# Shaping an antibody interface against kinesin light chain

The target is a kinesin light chain from Rotaria, possibly a single domain of it: MGDYLKSLCSHEKALEMLQKTLPQNHPSLANSYSNIGLVHMSMGEYTKAILCYEKALEIRQKIFPSNHPDLATSYNDMGLINAKTGEYSKALSFYEKAVEMYENAPSPDHPNLAISYNNIG

The starting binder is an antibody Fv: VH: EVQLQQSGPGLVKPSQTLSLTCAISGDSVSIDVILWNWIRQSPSRGLEWLGRTLYYEGWWNDYAVSVKSRITINPDTSKNQFSLQLNSVTPEDTAVYYCARIGPEGPYGGSEFGLNVWGQGTMVTVSS VL: QAVVTQPASVSGSPGQSITISCTGTSSDIVISNDVSWYQQHPGKAPKLIIYEDSERPSGISYRFSGSKSGNTASLTISGLQAEDEANYYCSSFNNGVSFGGGTKVTVL

The predicted pose of the binder on its target:
Amino acid sequence: MGDYLKSLCSHEKALEMLQKTLPQNHPSLANSYSNIGLVHMSMGEYTKAILCYEKALEIRQKIFPSNHPDLATSYNDMGLINAKTGEYSKALSFYEKAVEMYENAPSPDHPNLAISYNNIG
Amino acid sequence: EVQLQQSGPGLVKPSQTLSLTCAISGDSVSIDVILWNWIRQSPSRGLEWLGRTLYYEGWWNDYAVSVKSRITINPDTSKNQFSLQLNSVTPEDTAVYYCARIGPEGPYGGSEFGLNVWGQGTMVTVSS
Amino acid sequence: QAVVTQPASVSGSPGQSITISCTGTSSDIVISNDVSWYQQHPGKAPKLIIYEDSERPSGISYRFSGSKSGNTASLTISGLQAEDEANYYCSSFNNGVSFGGGTKVTVL
């Protein structure tokens, strides 16, 4: 079962502190939303996980080019959560986009690329 | 107050390279997460985003598909400016060229996330 | 390739309200991306008047308001004045910036 509630509280505190000091479209906020989304997904709280991952994706889409690995990570996260909720067609579309982006990134051996390949296969 | 001042030739011959420079005052080109853009405007195509550069854990460039094979945008931290190079121009590249800033902070310190600071524009004619 | 579409022109009389639409053309991610609006008078650079769908930069009149519902964003100009006669462009963030084709506003 793990100590997910403690992890969630820590991540939410960090987000609150970052929001006081950073502009609302800062990539560090997207990182926080991704971390919170992961905890919610691990707890089976898929509706909350989707909202967090969407917020991270929204920020990263405005800032990063299509070859930035963090943007690809957000698409991969959207793939994962859609697969968990039975939206397999959506999940595949997101995974395929993530793979395309990782392959065009400056570091094509990024760890999340292997995960995205596995999720497609 | 952030200001953008453009420079570069207004007449370029076909097949040559169009080169423009945007000098920045009031900001550093290397401030994290500021997007430094080039946009052009012609009567036939209206406003057209060409590309941008930004600094966040290294330099990142993003180019419009329509010009990706011909465009380069380079930051210059020592001169606090960023440039546009567009290779192999044709008369269809004739336009007013603008540099513009997108940042998490507006020109007055707010959270105005959009093209909130523009250069004065440079009319570039591609003609023999 | 236009990601969003705008009407070519809109007209109104002084004191009236007008609305300009900006509609996504396909399965892009317009819903999750912020829409901005720009005003441009002849011979001048565009000027940001709305960001994040509905927010006004400092110094922009409250006569300008933006909204977004579904796949359509709208710019409304209330109390139309002669100086509002200009071209208006919407934009969205889709791995870069996509502009609409522009709408010429004519004050009758």
């Amino acid at each position: 079962m793990g100590d997910y509630l403690k992890s969630l509280c820590s991540h939410e505190k960090a987000l609150e502190m970052l929001q006081k000091t950073l502009p609302q479209n800062h990539p560090s906020l997207a990182n926080s939303y991704s971390n919170i989304g992961l905890v919610h997904m691990s707890m089976g709280e898929y509706t909350k996980a989707i909202l967090c991952y969407e917020k991270a994706l929204e920020i990263r889409q405005k800032i990063f080019p299509s070859n930035h690995p963090d943007l690809a990570t957000s698409y991969n996260d959207m793939g994962l959560i859609n697969a968990k909720t039975g939206e397999y067609s959506k999940a595949l579309s997101f995974y395929e986009k993530a793979v395309e982006m990782y392959e065009n990134a400056p570091s094509p051996d990024h760890p999340n690329l292997a995960i995205s390949y596995n999720n497609i296969g | 107050e952030v200001q953008l001042q453009q420079s570069g030739p207004g007449l370029v011959k076909p097949s040559q390279t169009l080169s423009l420079t945007c000098a920045i005052s009031g900001d550093s080109v290397s401030i994290d997460v500021i997007l430094w853009n080039w946009i052009r405007q012609s009567p036939s195509r209206g406003l057209e985003w060409l590309g941008r550069t930004l600094y966040y854990e290294g330099w990142w460039n993003d180019y419009a598909v329509s010009v990706k094979s011909r465009i380069t945008i380079n930051p210059d931290t020592s001169k606090n400016q960023f440039s546009l190079q567009l290779n192999s121009v044709t008369p269809e590249d004739t336009a007013v060229y603008y540099c513009a800033r997108i940042g998490p902070e507006g020109p007055y310190g707010g959270s105005e996330f959009g093209l909130n600071v523009w250069g004065q524009g440079t009319m570039v004619t591609v003609s023999s | 390739q236009a990601v969003v579409t705008q009407p070519a022109s809109v007209s109104g009389s002084p004191g009236q309200s007008i609305t300009i639409s900006c509609t996504g053309t396909s399965s892009d991610i317009v819903i999750s991306n912020d829409v901005s609006w720009y005003q441009q008078h002849p011979g001048k650079a565009p000027k940001l008047i709305i960001y994040e769908d509905s927010e006004r930069p400092s110094g922009i009149s409250y006569r300008f308001s933006g909204s977004k519902s579904g796949n359509t964003a709208s710019l409304t100009i209330s109390g139309l004045q002669a100086e509002d006669e200009a071209n208006y462009y919407c934009s969205s963030f889709n791995n870069g910036v996509s502009f609409g084709g522009g709408t010429k506003v004519t004050v009758l």

None of these binders has been made or tested, so every structure and binding outcome is a prediction. Binder residues are labelled HC (heavy chain) or LC (light chain), and unlabelled residues belong to the target. Numbering is sequential along each chain.

The site combines helices and loops. At the start, the heavy chain covers two proline-containing stretches, P23 to P27 and I63 to P69. The light chain hydrogen-bonds to Q24 and N25 and meets the helix carrying E58, Q61 and K62. Each variant is compared with the parent sequence, meaning the best design so far.

## The light chain beside Q61 and K62

LC S32K probably impairs binding, by the prediction. The small CDR-L1 serine grazes E58 and Q61, and with lysine the complex cannot be placed reliably. A positive charge near E58 looks attractive, but the long side chain may not fit there.

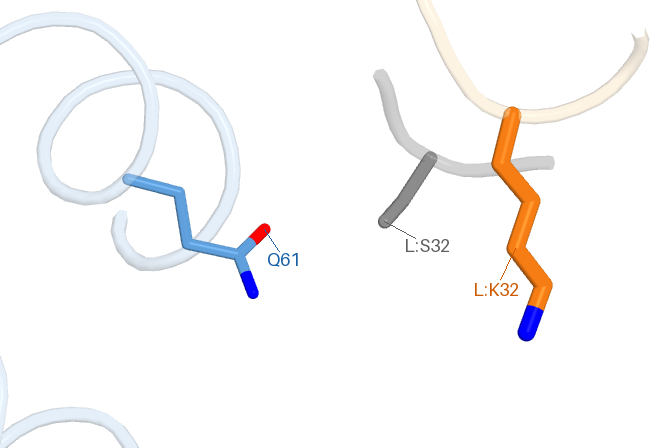
LC S32K is shown beside target Q61, with the old side chain in gray, the new one in orange and the target in blue. The close-ups each come from a single predicted structure, whose polar contacts are dashed; only those that persist from model to model count as bonds in the text.

With HC V29I and LC F93Y, predicted affinity probably stays level with the parent sequence. Neither side chain at HC 29 holds a target contact, and the CDR-L3 ring, which skims K62, now also skims Q61. Elsewhere, HC R52 gains a hydrogen bond to the K62 backbone without evident benefit. Neither swap is kept.

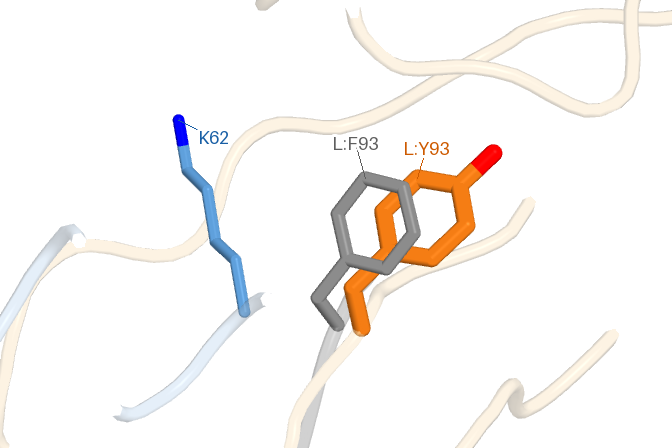
LC F93Y is shown beside target K62.

## CDR-H2 and the surface around F64

HC Y56R is predicted to weaken binding greatly. The tyrosine rests against P27 and F64, whose nonpolar rings suit an aromatic partner. Arginine leaves no dependable model of the complex, plausibly because a flexible, charged side chain cannot replace that packing.

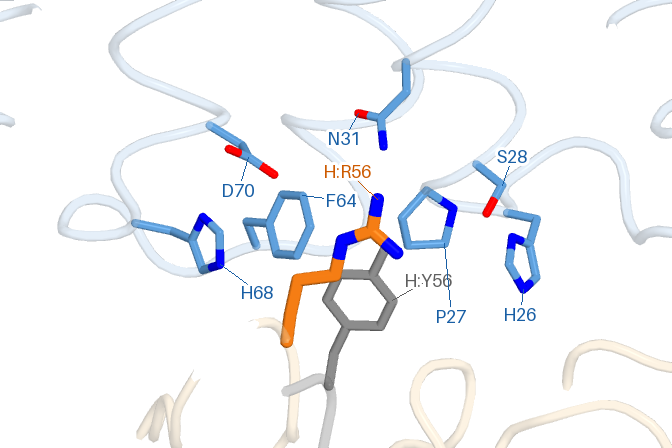
HC Y56R is shown among target residues including P27, N31 and F64.

On this prediction, HC R52P with HC L54N would make binding much weaker. The arginine lies lightly along Q61 to F64, and the leucine brushes I63 and P65. The variant has no clear docking position. Proline may distort CDR-H2 and asparagine removes nonpolar surface, but their effects cannot be separated.

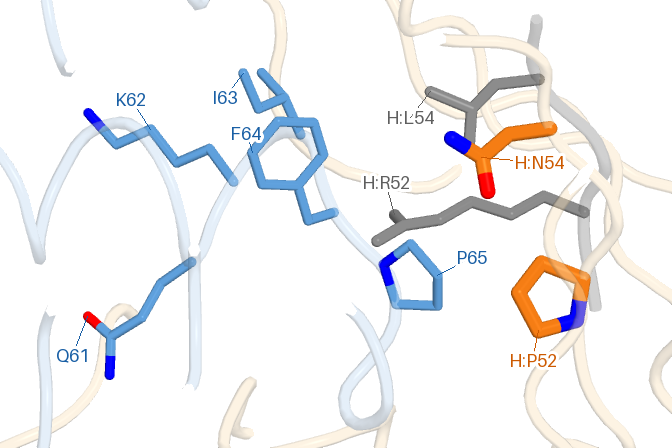
HC R52P and HC L54N are shown along target Q61 to P65.

Pairing HC R52Y with HC S111N probably impairs binding in the model. Tyrosine replaces the arginine's glancing contacts with packing on P65 and hydrogen bonds to the I63 and F64 backbone. HC 111, in CDR-H3, stays peripheral, grazing P23 as well as Q24. The contacts do not explain the loss, a reminder that a busier interface need not be a better one.

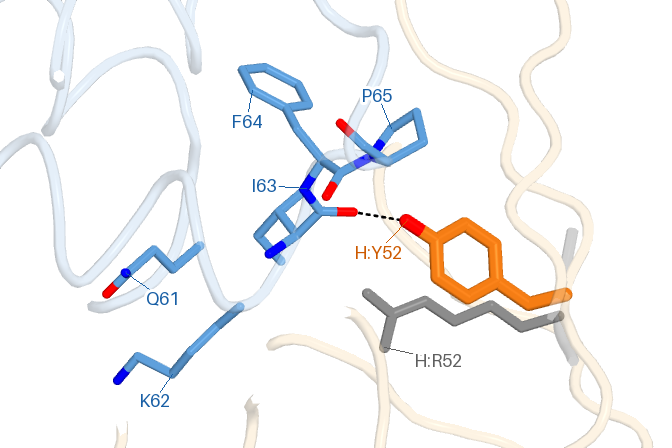
HC R52Y is shown with target Q61 to P65.

## CDR-H3 and the centre of the site

The HC G106R variant's computed affinity probably matches that of the parent sequence. Neither glycine nor arginine keeps a target contact at this CDR-H3 position, so the new charge appears to find no partner. The hydrogen bond from HC R52 to the K62 backbone appears again, and the swap is not kept.

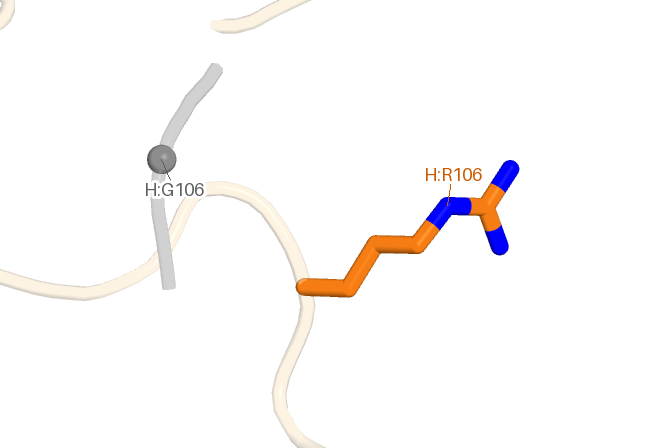
HC G106R is shown with the old binder laid onto the new pose and no target residue near enough to draw.

HC L35K with LC S32L is expected to weaken binding sharply. The CDR-H1 leucine lightly touches K62 and I63, while the serine sits by E58 and Q61. With both replaced, the binding geometry becomes uncertain. Lysine would bring positive charge toward K62 and nonpolar I63, and leucine could crowd the helix, so either may contribute.

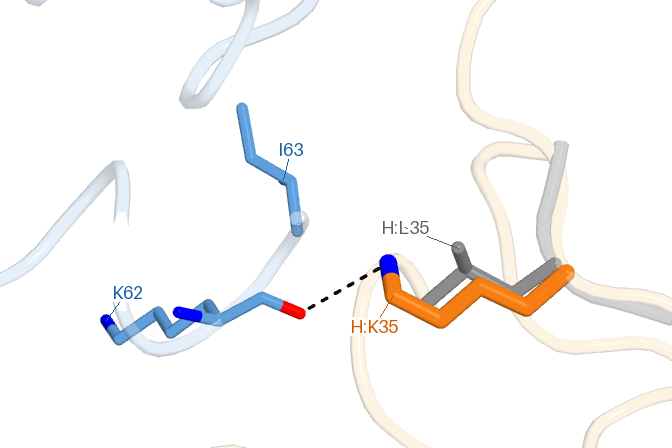
HC L35K is shown beside target K62 and I63.

As modelled, HC F113Q with LC D34L would make binding far weaker. The CDR-H3 phenylalanine packs against N25, K62 and I63, and the CDR-L1 aspartate forms a salt bridge with K62. The variant yields no trustworthy complex. It likely deprives K62 of both an aromatic surface for its carbon chain and a countercharge for its tip.

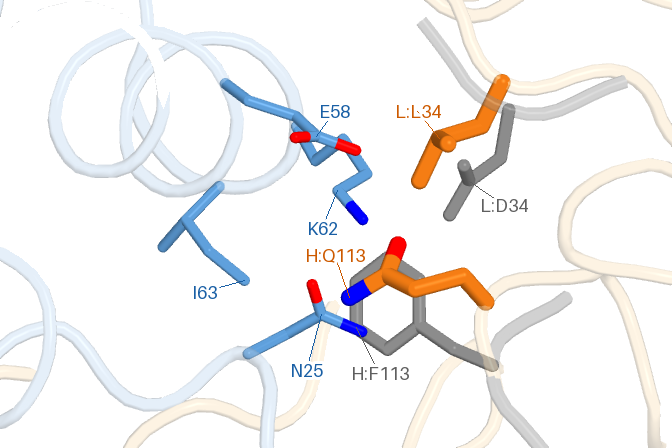
HC F113Q and LC D34L are laid onto the earlier design's pose, beside target N25, E58, K62 and I63.

HC E112Y with HC G114A probably makes no difference to predicted binding. Neither original residue has a lasting target contact. The alanine adds none, but the tyrosine reaches P23, N25, H26 and I63. The binder also shifts, and LC D34 no longer sits near the like charge of E58. These apparent gains do not account for the level outcome, and the starting design remains the parent sequence.

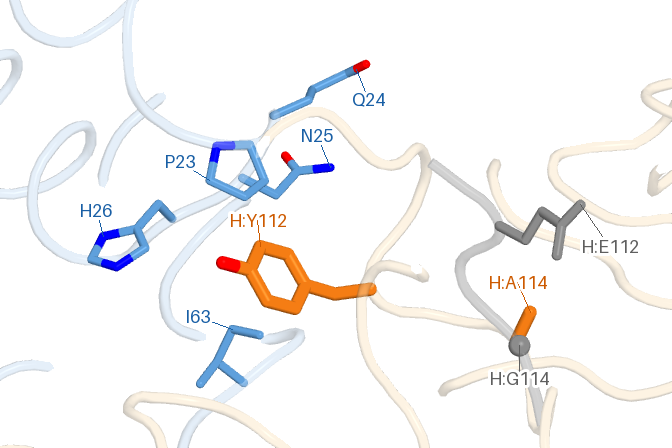
HC E112Y and HC G114A are shown near target P23 to H26 and I63, with the old binder laid onto the new pose.

## CDR-L1 along the target helices

The LC D34E variant's predicted affinity probably rises above that of the parent sequence. Glutamate keeps the salt bridge to K62 and stays near E58, although the aspartate's packing on K62 is lost. Elsewhere, LC I29 gains a backbone hydrogen bond to Q61 and packs against S93, while HC R52 bonds to the K62 backbone.

One extra methylene may preserve the charge pair while letting CDR-L1 settle against the helices. The HC R52 bond alone is a poor explanation, since it also appears in variants with no gain. LC D34E joins the parent sequence.

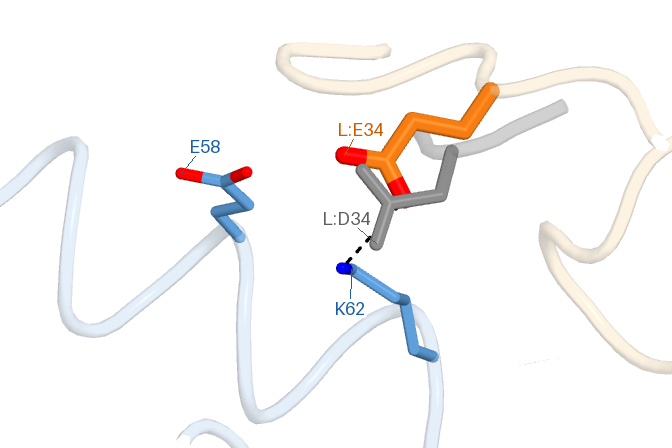
LC D34E is shown with target E58 and K62.

LC D28A with LC I31V greatly weakens computed binding. The aspartate only skirts K90, S93 and F94, whereas the isoleucine packs against E54, L57 and E58 and bonds to Q61 through its backbone. No reliable arrangement emerges for the variant. Valine may cover the helix less well, or the aspartate may help shape the loop, and this pair cannot tell us which matters.

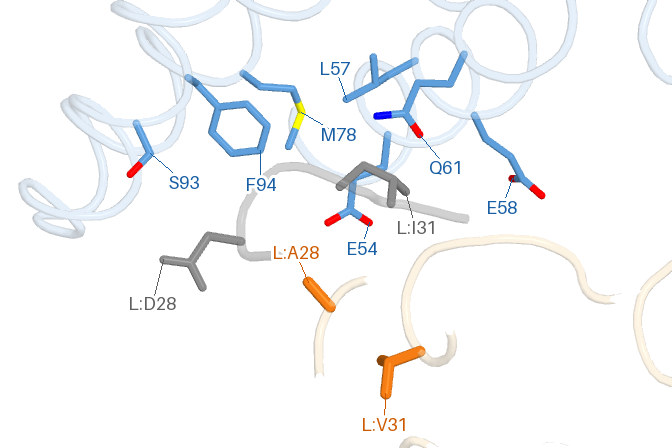
LC D28A and LC I31V are laid onto the earlier design's pose, near target residues including E54, L57, Q61 and F94.

On this prediction, LC S32P would make binding weaker. In the parent sequence the serine now packs against E58. Proline gives up that contact, and LC I29 loses its backbone bond to Q61. Because proline restricts the backbone and lacks an amide hydrogen, it may disturb the surrounding loop. The serine stays.

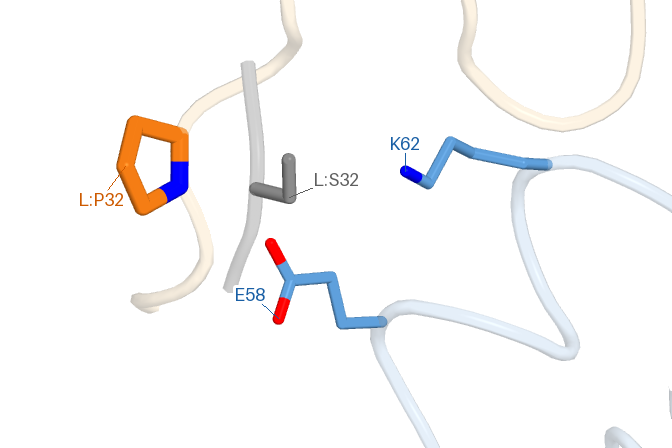
LC S32P is shown near target E58 and K62.

## CDR-H1 against I63

HC L35Q with LC N94R probably impairs binding severely, according to the model. The leucine now packs against I63, while the CDR-L3 asparagine just reaches Q61. The variant cannot be docked with confidence. A polar amide may be a poor partner for I63, although the bulky arginine could also contribute.

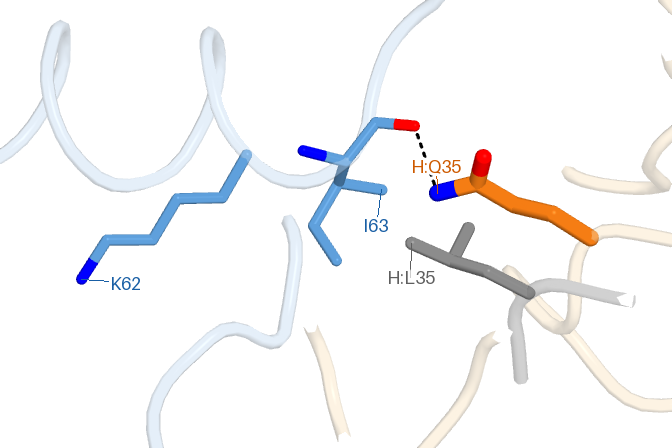
HC L35Q is shown beside target K62 and I63.

With HC L35K alone, predicted affinity probably sinks far below that of the parent sequence. Lysine trades the packing on I63 for a hydrogen bond to the K62 backbone, and HC R52 loses its own bond to that backbone. This single swap isolates the position, and suggests that a hydrogen bond does not repay lost nonpolar contact and the cost of shielding a charge from water.

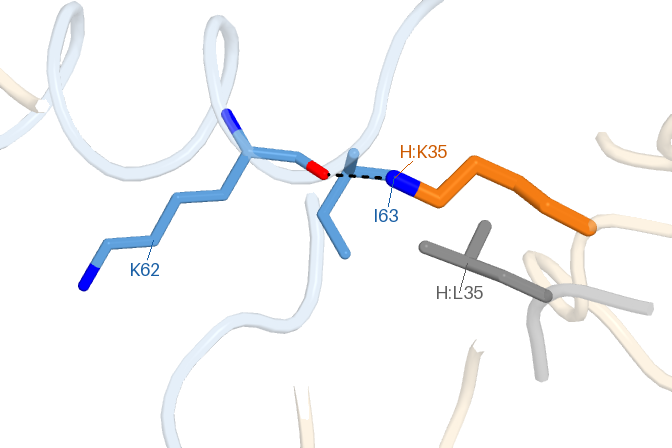
The single swap HC L35K is shown with target K62 and I63.

HC L35V with LC V30H is predicted to weaken binding greatly. The parent sequence has the leucine on I63 and LC V30 at the edge of Q61, but the variant's placement is unresolved. Valine at HC 35 remains nonpolar yet may be too short, though the histidine cannot be ruled out as the cause. None of these HC 35 variants is carried forward.

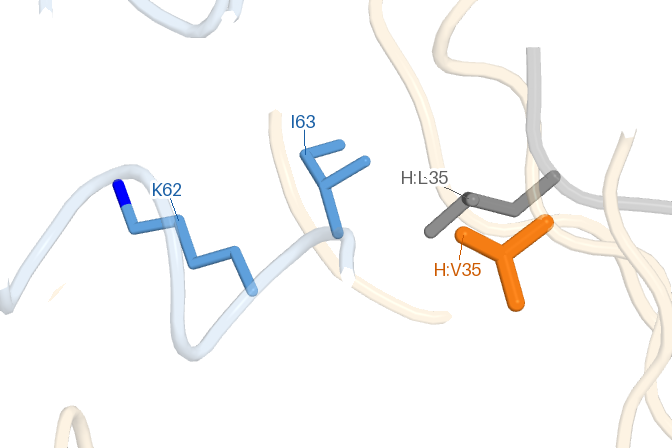
HC L35V is shown beside target K62 and I63.

## Contacts around P27, F94 and Q61

As computed, HC V33A with LC I29L would make binding stronger. In CDR-H1, alanine keeps the valine's contact with P27 but gives up H26 and I63. In CDR-L1, leucine retains the isoleucine's packing on S93, F94 and K97 and its backbone bond to Q61. HC Y56 also gains a hydrogen bond to N31. A subtle improvement in fit is plausible, but neither swap can take the credit alone. Both enter the parent sequence.

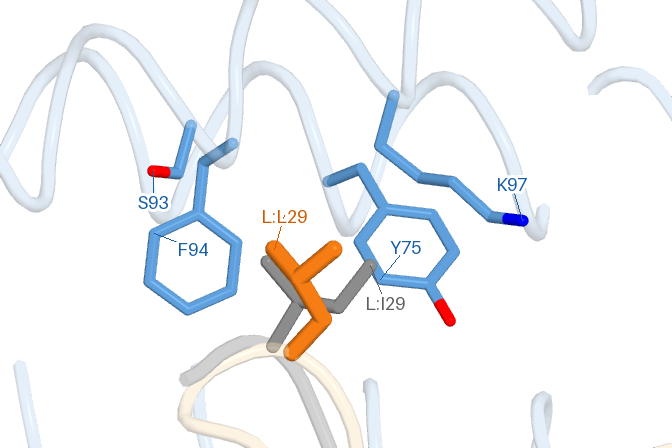
LC I29L is shown with target Y75, S93, F94 and K97.

LC V30K with LC N94Y probably improves binding in the model. Lysine, like the valine before it, only brushes Q61. At LC 94, the asparagine has no persistent contact in the parent sequence, whereas tyrosine packs against Q61. A broad ring covering the glutamine is a reasonable explanation, although it is not tested apart from the lysine. Both swaps are kept.

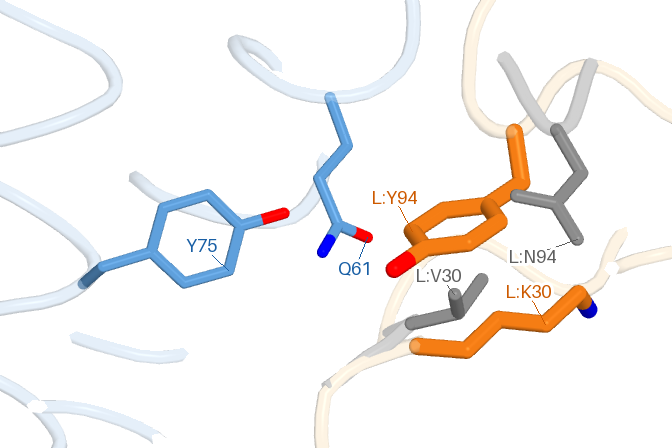
LC V30K and LC N94Y are shown near target Q61 and Y75.

## The whole interface

The best design overall carries HC V33A with LC I29L, LC V30K, LC D34E and LC N94Y. It is predicted to bind far better than the start, and its interface is modelled with confidence.

Its sequence is: VH: EVQLQQSGPGLVKPSQTLSLTCAISGDSVSIDAILWNWIRQSPSRGLEWLGRTLYYEGWWNDYAVSVKSRITINPDTSKNQFSLQLNSVTPEDTAVYYCARIGPEGPYGGSEFGLNVWGQGTMVTVSS VL: QAVVTQPASVSGSPGQSITISCTGTSSDLKISNEVSWYQQHPGKAPKLIIYEDSERPSGISYRFSGSKSGNTASLTISGLQAEDEANYYCSSFYNGVSFGGGTKVTVL

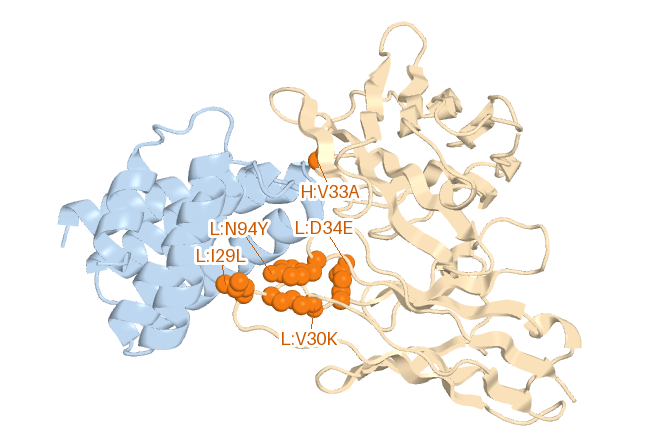
The final complex is shown with the target in pale blue, the binder in pale orange and the side chains that differ from the start as orange spheres.

## What this target wants

At the centre, the predictions favor nonpolar packing beside a charge pair. HC L35 covers I63, aromatic HC F113 lies against K62 and I63, and an acid at LC 34 pairs with K62, with glutamate preferred to aspartate. HC R52 bonds to the K62 backbone. Around the target's prolines, the modelled interface uses aromatic rings: HC Y56 on P27 and F64, and HC W60, never varied, on P65 and P106.

Along the helices, the favored design surrounds Q61 with backbone hydrogen bonds from LC L29, LC I31 and LC S32. It keeps aliphatic side chains at LC 29 and LC 31 and a small serine at LC 32. Tyrosine at LC 94 and alanine at HC 33 also belong to it, though each is supported only as half of a pair.

The predictions argue against positive charge at HC 35 or HC 56, against lysine or proline at LC 32, and against removing the aromatic and acidic partners of K62 together. They give no reason to add bulk at HC 106 or HC 112 simply to reach more of the target.